# Mutational analysis of a nanobody designed against a mycobacterial DUF732 protein

The target was a DUF732 domain-containing protein from Mycobacterium sp. 1465703.0.

Target sequence: MEYVYDVMVRRHYNFANPDEAVKYGYGICDNLRGNASYAQIMGDVKRDVMPNDEFAANYLVSYAVNLLCPAQIWQLRNSAAGYQPPAQ

Starting nanobody, numbered sequentially rather than by an antibody scheme: QVQLQESGGGLVQPGGSLRLSCTASESTPYIARMGWYRQISGKERELVARIILAFGTTDYSDSVKGRFTITRDNTKNTVYLQMNSLKRGDTAVYYCNARGFRSSDGGEIWGQGTQVTVSS

Co-folded model of the target and the binder:
Amino acid sequence: MEYVYDVMVRRHYNFANPDEAVKYGYGICDNLRGNASYAQIMGDVKRDVMPNDEFAANYLVSYAVNLLCPAQIWQLRNSAAGYQPPAQ
Amino acid sequence: QVQLQESGGGLVQPGGSLRLSCTASESTPYIARMGWYRQISGKERELVARIILAFGTTDYSDSVKGRFTITRDNTKNTVYLQMNSLKRGDTAVYYCNARGFRSSDGGEIWGQGTQVTVSS
Repeated sequence: MEYVYDVMVRRHYNFANPDEAVKYGYGICDNLRGNASYAQIMGDVKRDVMPNDEFAANYLVSYAVNLLCPAQIWQLRNSAAGYQPPAQ
Repeated sequence: QVQLQESGGGLVQPGGSLRLSCTASESTPYIARMGWYRQISGKERELVARIILAFGTTDYSDSVKGRFTITRDNTKNTVYLQMNSLKRGDTAVYYCNARGFRSSDGGEIWGQGTQVTVSS
């Protein structure tokens, strides 16, 4: 519930409805459990939400992992070490 | 296993209309986007239209803008392609496509294709 408020109301991501926001967030979580790296998840999310916007993508990824799958925070952080945005 | 079922193709005169549908057999793993590609004989498969399911954002190739519309059924894993003002150059095999977050895990899935023929 807090996740939906944060991504749809507070941050104004244009999710079609709350169910789609939840599915998307758990999709990030499942990808992380499947050993997707931060870079891979960021690439997918940037493509879907706001192409090449590192801040918008990072906020959404962070909201999903922290609020929907906090047990996976360590995987996200470990794979984020040394991350460089594309074209940098 | 996710499978895509396409329907709605056929033979139509120039200026006519067709509606393609594509239904995913399940939504697990997460499907982030669905869309349509086409293959004109002797050419490579090209994007026609796609929709990002989470946001409803659509994208069209320049050759179909204003004539084709992609929509989704909110209650089913189904997308539709409404094709209006069809031209002979639209003759192709149309493939439904669905994609998750990673190409290797619930990645890109293709339908078997449906023929659209625009002819007198």

All structures and binding changes were computed, and none was confirmed by measurement.

## Y30R and F101H

When Y30R and F101H were introduced into the starting design, the first baseline, predicted binding declined sharply. Tyr30 in CDR1 had rested against the target's helical Lys23, Tyr24 and Gly27, and Phe101 in CDR3 against its Tyr24, Gly27, Ile28, Asn31 and Asp44. The mutant could not be placed reliably. Both replacements probably brought too much polarity to this surface, although their effects were inseparable.

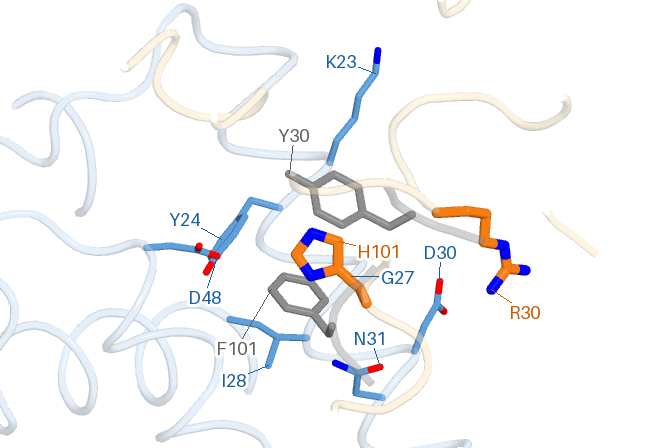
Y30R and F101H near target Lys23, Tyr24, Gly27 and Asn31, with old side chains gray, new ones orange and target residues blue. Each close-up shows one of several predicted models, with close polar atoms joined by dashes; the discussion ignores those that don't recur across predictions.

## A54L

For A54L, the prediction was much weaker binding. Ala54 in CDR2 had fitted against the target's Phe15 and Tyr24, its backbone hydrogen-bonded to that of target Ala16. No dependable complex emerged with leucine, suggesting that so close an approach left little room for a larger side chain.

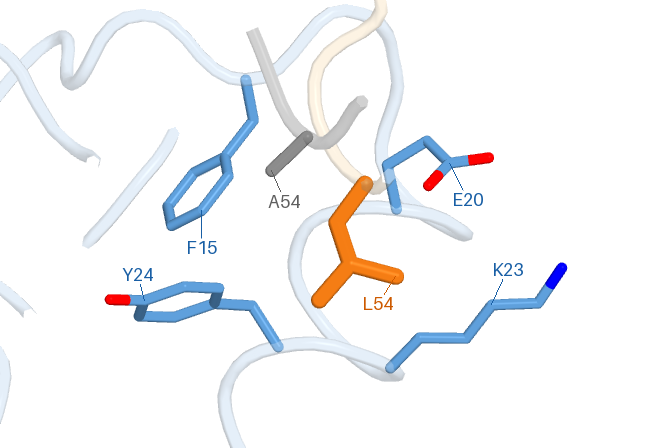
A54L beside target Phe15 and Tyr24.

## R102S

The binder bearing R102S was predicted to engage the target more tightly than the baseline. Arg102 in CDR3 had hydrogen-bonded to the target's Asn31 and Gly34 backbone and lain against its Ala36. Serine instead bonded to target Asp44 through both backbone and hydroxyl. The smaller residue may have let the loop settle against this acidic group. This mutant became the baseline.

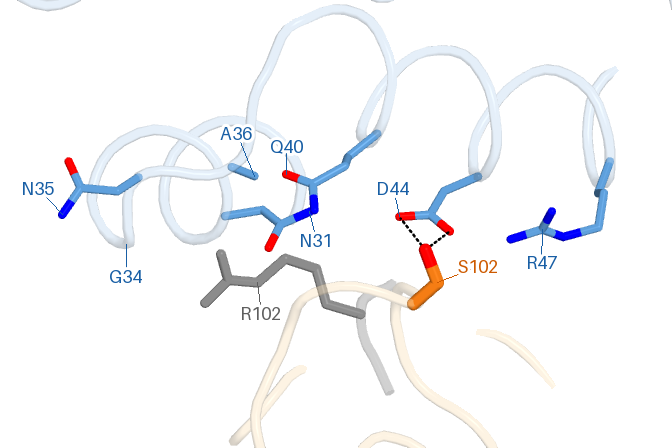
R102S among target Asn31, Gly34, Ala36 and Asp44.

## F101Y and S102N

Predicted affinity following F101Y and S102N decreased steeply. No credible binding mode replaced the packing of Phe101 and the bonds from Ser102 to target Asp44. The tyrosine hydroxyl may have been hard to bury, or asparagine may have disturbed the loop.

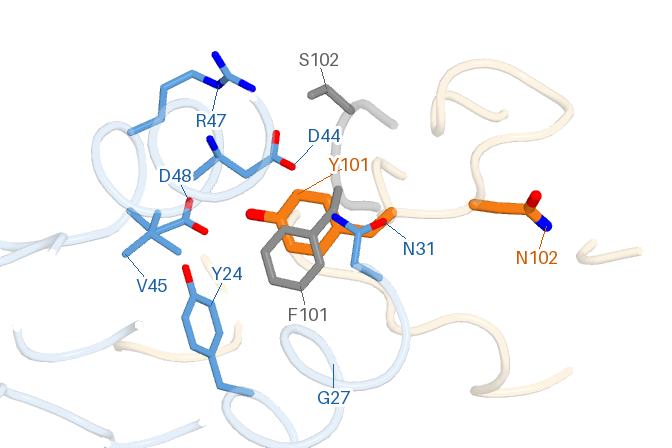
F101Y and S102N, with the mutant laid onto the earlier design's pose, near target Tyr24, Asn31 and Asp44.

## Y30F and L53I

Introducing Y30F and L53I lowered predicted affinity. Phe30 preserved the packing against target Lys23, Tyr24 and Gly27, and Ile53 in CDR2 only grazed target Glu20, as leucine had. The contacts therefore did not explain the decline.

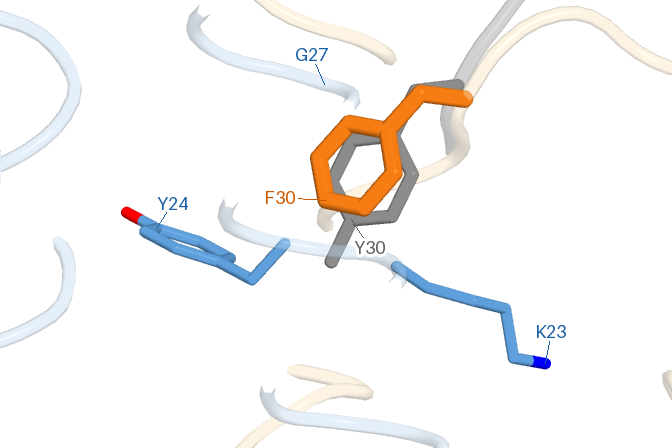
Y30F against target Lys23, Tyr24 and Gly27.

## A54L

When A54L was introduced into the baseline carrying Ser102, predicted binding declined sharply. The close fit of Ala54 against target Phe15, Tyr24 and Ala16 again gave way to an uncertain complex. The change in CDR3 had apparently not relieved the restriction in CDR2.

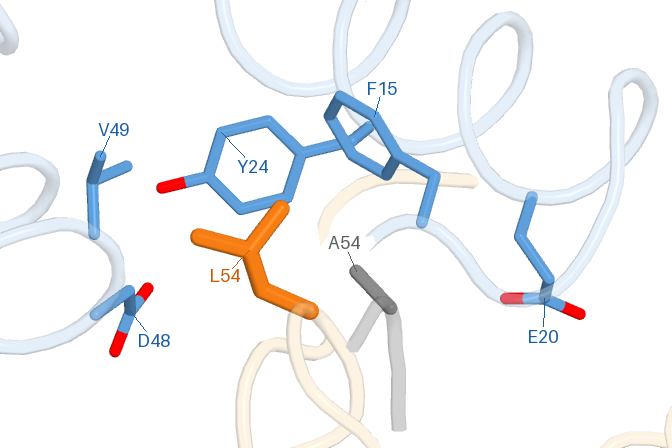
A54L near target Phe15, Glu20 and Tyr24.

## Y30S and S104K

The outlook for Y30S with S104K was much poorer predicted binding, and no reliable complex was obtained. Serine removed the ring that had covered target Lys23, Tyr24 and Gly27, while lysine added charge at a CDR3 position that had only brushed target Asn31. Loss of the ring was a plausible, but not isolated, cause.

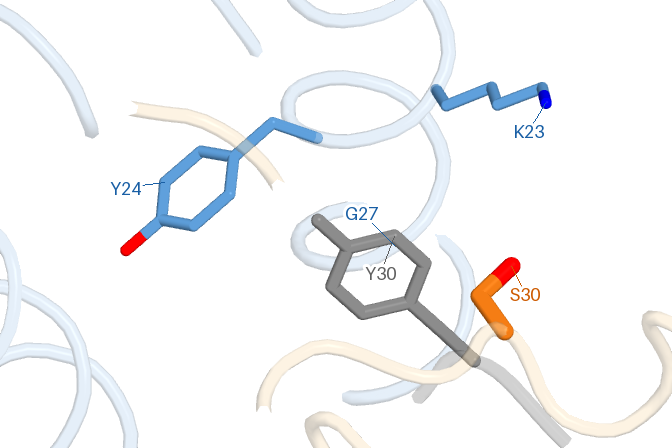
Y30S beside target Lys23, Tyr24 and Gly27.

## P29V and S102R

The binder bearing P29V and S102R was predicted to engage the target far less tightly than the baseline. Neither proline nor valine at CDR1 position 29 made a lasting contact. Arg102 kept the backbone bond to target Asp44 but exchanged the side-chain bond for one to the target's Gly34 backbone. Reversing R102S probably contributed, and losing the rigid proline may also have loosened CDR1.

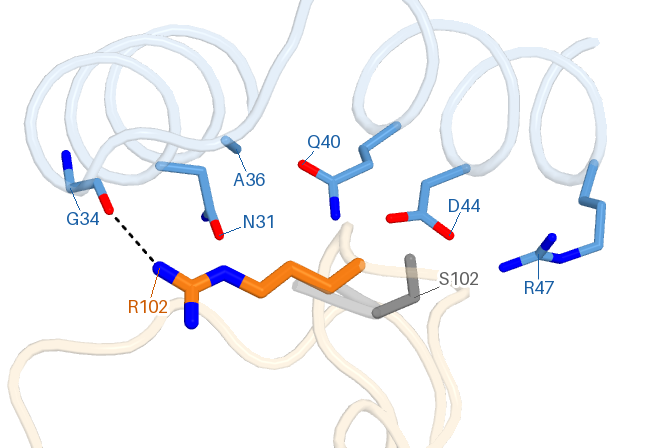
S102R near target Gly34 and Asp44.

## R33L

Predicted affinity following R33L decreased greatly. Arg33 in CDR1 had formed a salt bridge with the target's Asp48, despite lying near its positively charged Arg47. Leucine removed both attraction and repulsion, and the mutant had no well-defined position on the target. The salt bridge presumably outweighed the repulsion.

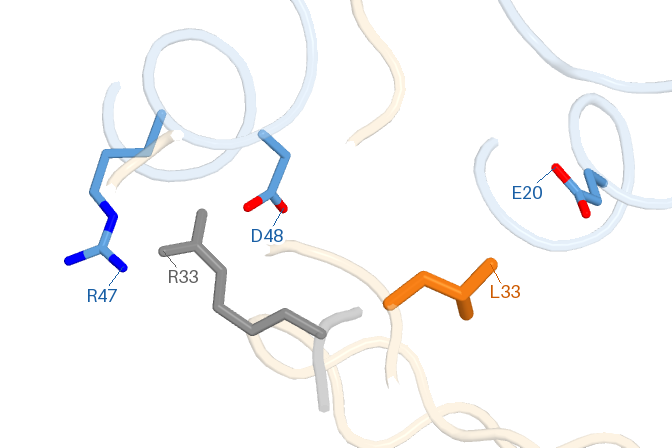
R33L near target Arg47 and Asp48.

## S102R and S104G

Introducing S102R and S104G reduced predicted affinity. The bonds from Ser102 to target Asp44 disappeared, leaving arginine in marginal contact with target Asn31, while Gly104 lost the slight contact that serine had made there. The result was consistent with a preference for serine at 102, although glycine may also have made the loop more mobile.

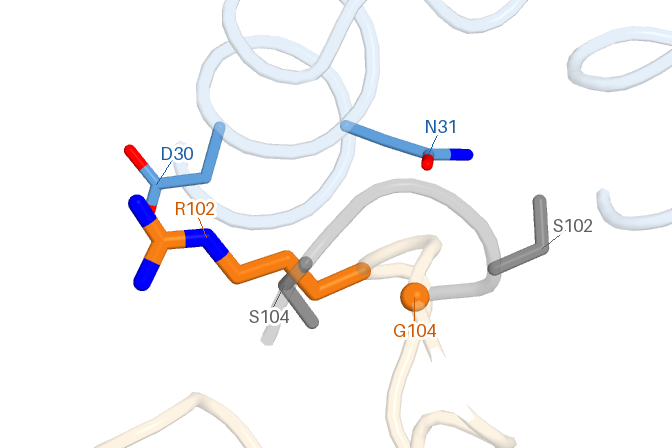
S102R and S104G near target Asp30 and Asn31, with the old binder laid onto the new pose.

## L53V and S104V

When L53V and S104V were introduced, predicted binding held roughly steady. Val53 skimmed target Glu20 as leucine had, and Val104 gave up a faint contact with target Asn31. Both positions appeared peripheral, and the baseline was retained.

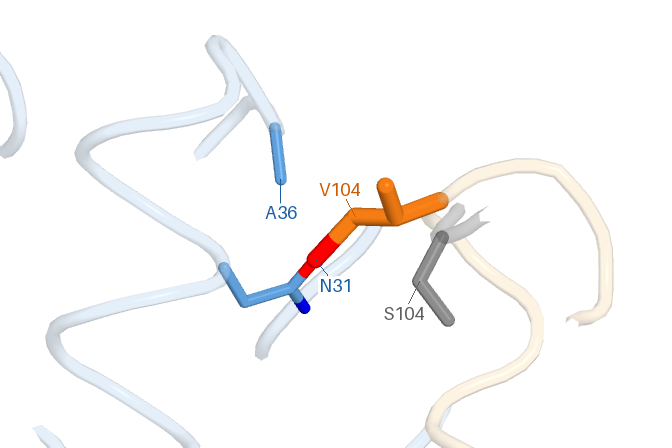
S104V near target Asn31 and Ala36.

## Y30T and G56S

For Y30T with G56S, the prediction was weaker binding. Thr30 no longer held contact with target Lys23, Tyr24 or Gly27, whereas Ser56 in CDR2 just reached target Ala16, with which glycine had made no stable contact. This small addition probably could not offset the missing aromatic surface.

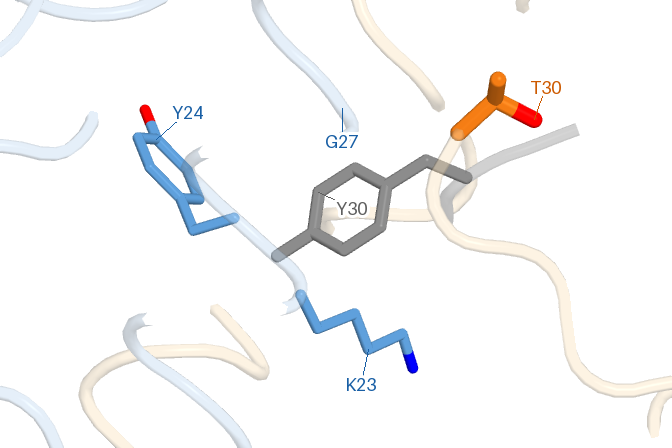
Y30T beside target Lys23, Tyr24 and Gly27.

## A32I

The binder bearing A32I was predicted to engage the target less tightly than the baseline. Ala32 in CDR1 had scarcely reached target Asp48, whereas isoleucine pressed against target Tyr24. The loop's other contacts shifted: Pro29 met target Tyr26 and the Ile31 backbone bonded to target Lys23, but Tyr30 left target Lys23 and Tyr24. Displacing Tyr30 apparently cost more than was gained, even though binder Arg99 no longer lay near target Arg47.

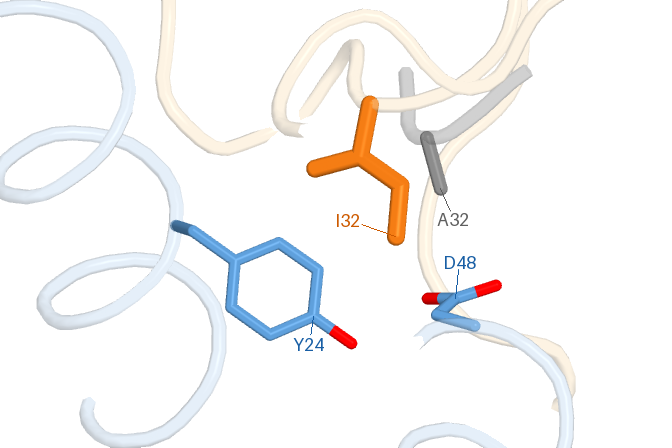
A32I near target Tyr24 and Asp48.

## A54E and S102P

Predicted affinity following A54E and S102P decreased markedly, and the complex was poorly defined. Glutamate put bulk and charge where Ala54 had fitted against target Phe15 and Tyr24. Proline, lacking both an amide hydrogen and a hydroxyl, could not donate the bonds that Ser102 had made to target Asp44. Either might have sufficed.

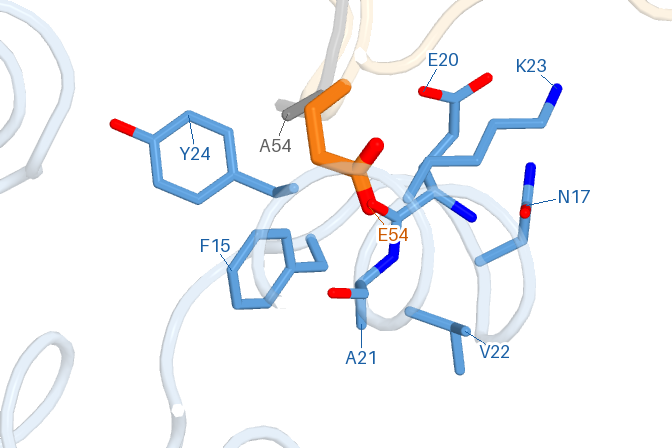
A54E near target Phe15, Glu20 and Tyr24, with the mutant laid onto the earlier design's pose.

## F101H

Introducing F101H alone lowered predicted affinity greatly. Histidine met the same target residues as phenylalanine, namely Tyr24, Gly27, Ile28, Asn31 and Asp44, so the contacts alone did not account for the loss. A smaller, more polar ring probably filled the site less well and cost more to bury.

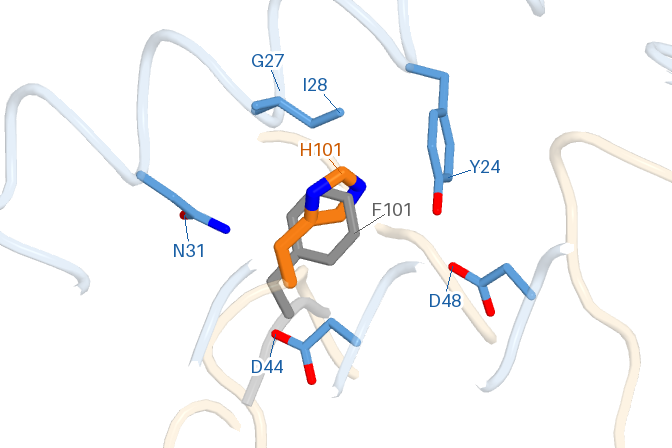
F101H against target Tyr24, Gly27, Ile28, Asn31 and Asp44.

## G100V and E108D

When G100V and E108D were introduced, predicted binding improved. Neither CDR3 position made a persistent target contact before or after mutation. Elsewhere, the Ser103 backbone gained a hydrogen bond to target Gln40, and Arg33 lost its unfavorable charge pairing with target Arg47. Phe55 in CDR2 ceased packing against target Tyr24, and Ser102 lost its side-chain bond to target Asp44.

The effect was thus probably indirect. Valine may have restricted a flexible loop, but its contribution was not separated from that of Asp108. Both mutations were carried into the new baseline.

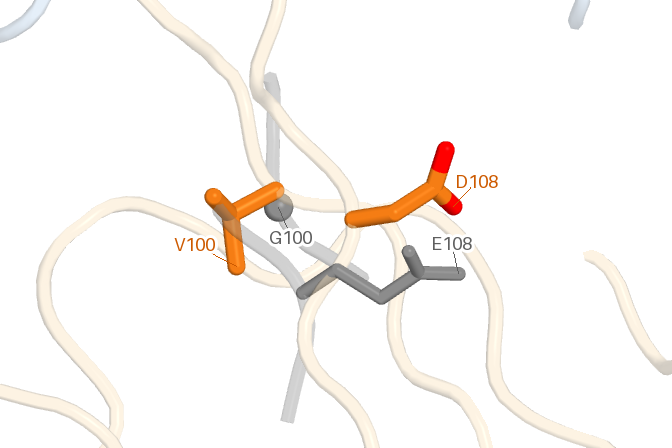
G100V and E108D, with no target residue close enough to be drawn.

## F55L and S103A

The prediction for F55L with S103A was poorer binding. Phe55 had lain against the target's Asn14, Phe15 and Asp48; leucine kept Phe15 and reached Val49 but left the others. Ala103 retained serine's packing against target Ala36 and backbone bond to target Gln40, although Ser102 lost its backbone bond to target Asp44. Either the missing ring or an adjustment of CDR3 could have been responsible.

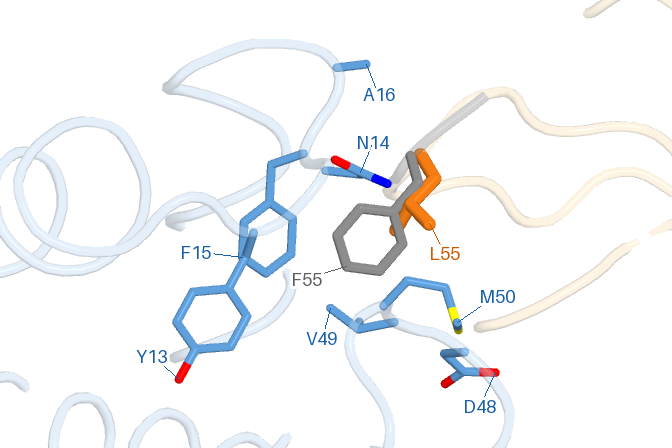
F55L near target Asn14, Phe15, Asp48 and Val49.

## R33K and S102A

The binder bearing R33K and S102A was predicted to engage the target far less tightly than the baseline. Arg33 had packed against target Arg47 and hydrogen-bonded to its backbone. Lysine kept the salt bridge to target Asp48, but met Arg47 only as a like charge. Ala102 retained the backbone bond to target Asp44 but lost the one Ser102 had made to target Asn31, and Ser103 left target Ala36. A positive charge at 33 may thus have been insufficient, although S102A could equally have caused the loss.

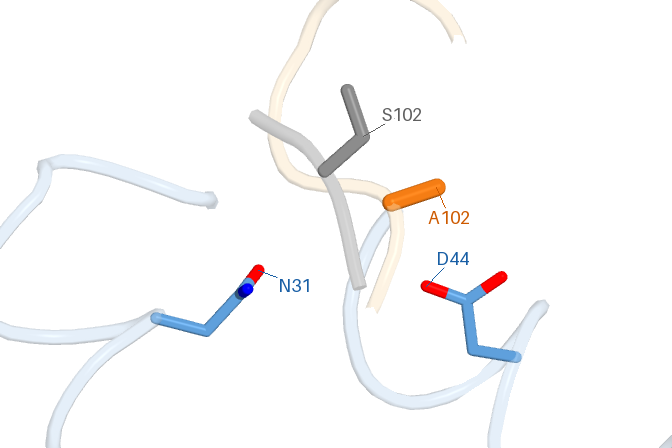
S102A near target Asn31 and Asp44.

## Y30L and S102R

Predicted affinity following Y30L and S102R decreased sharply. Leu30 held target Lys23 but not Tyr24 or Gly27, and Arg102 kept the backbone bond to target Asn31 but not to Asp44. Phe101 lost target Ile28 and Asp44, while Arg33 exchanged its bond to the target's Arg47 backbone for a repulsive pairing. The disturbance appeared to spread across the interface and could not be assigned to either mutation.

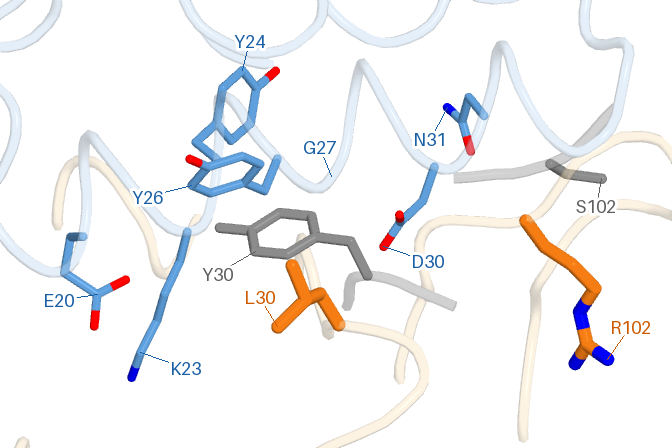
Y30L and S102R near target Lys23, Tyr24, Gly27 and Asn31.

## The final design and the requirements of the target

The best design combined R102S, G100V and E108D. It was predicted to bind far better than the starting nanobody, through a confidently modelled interface.

Final sequence: QVQLQESGGGLVQPGGSLRLSCTASESTPYIARMGWYRQISGKERELVARIILAFGTTDYSDSVKGRFTITRDNTKNTVYLQMNSLKRGDTAVYYCNARVFSSSDGGDIWGQGTQVTVSS

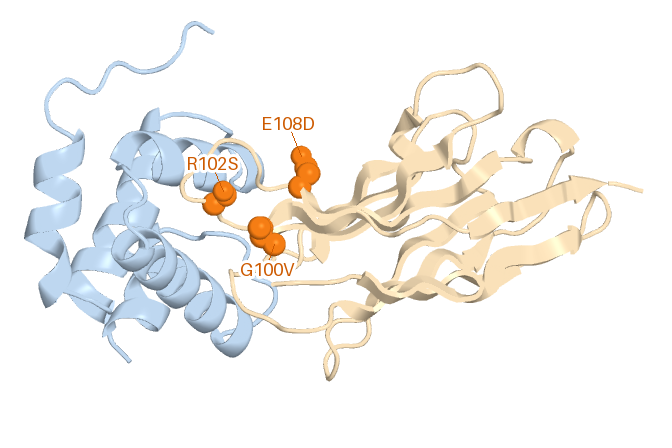
The final complex, with the target pale blue, the binder pale orange and the side chains that differ from the start as orange spheres.

The predictions favored aromatic packing on the target helix bearing Tyr24 and Gly27, supplied by binder Phe101 and Tyr30. Histidine at 101 was costly even alone, and every mutant lacking Tyr30 fared worse, although each carried a second mutation. Near target Phe15, they favored a small residue at binder position 54, its backbone bonded to target Ala16, and, less certainly, phenylalanine at 55.

Among polar interactions, the predictions favored binder Arg33 paired with target Asp48, and serine at 102 in a CDR3 whose backbone bonded to target Asn31, Gln40 and Asp44. Val100 and Asp108 together appeared to support this arrangement indirectly. Binder Ile52 against target Asp48 and the salt bridge from framework Arg72 to target Glu20 persisted but were not tested, while positions 53 and 104 tolerated valine. The changes to avoid, on these predictions, were added bulk at binder positions 32 and 54, a polar ring at 101, arginine at 102, and removal of Tyr30 or Arg33.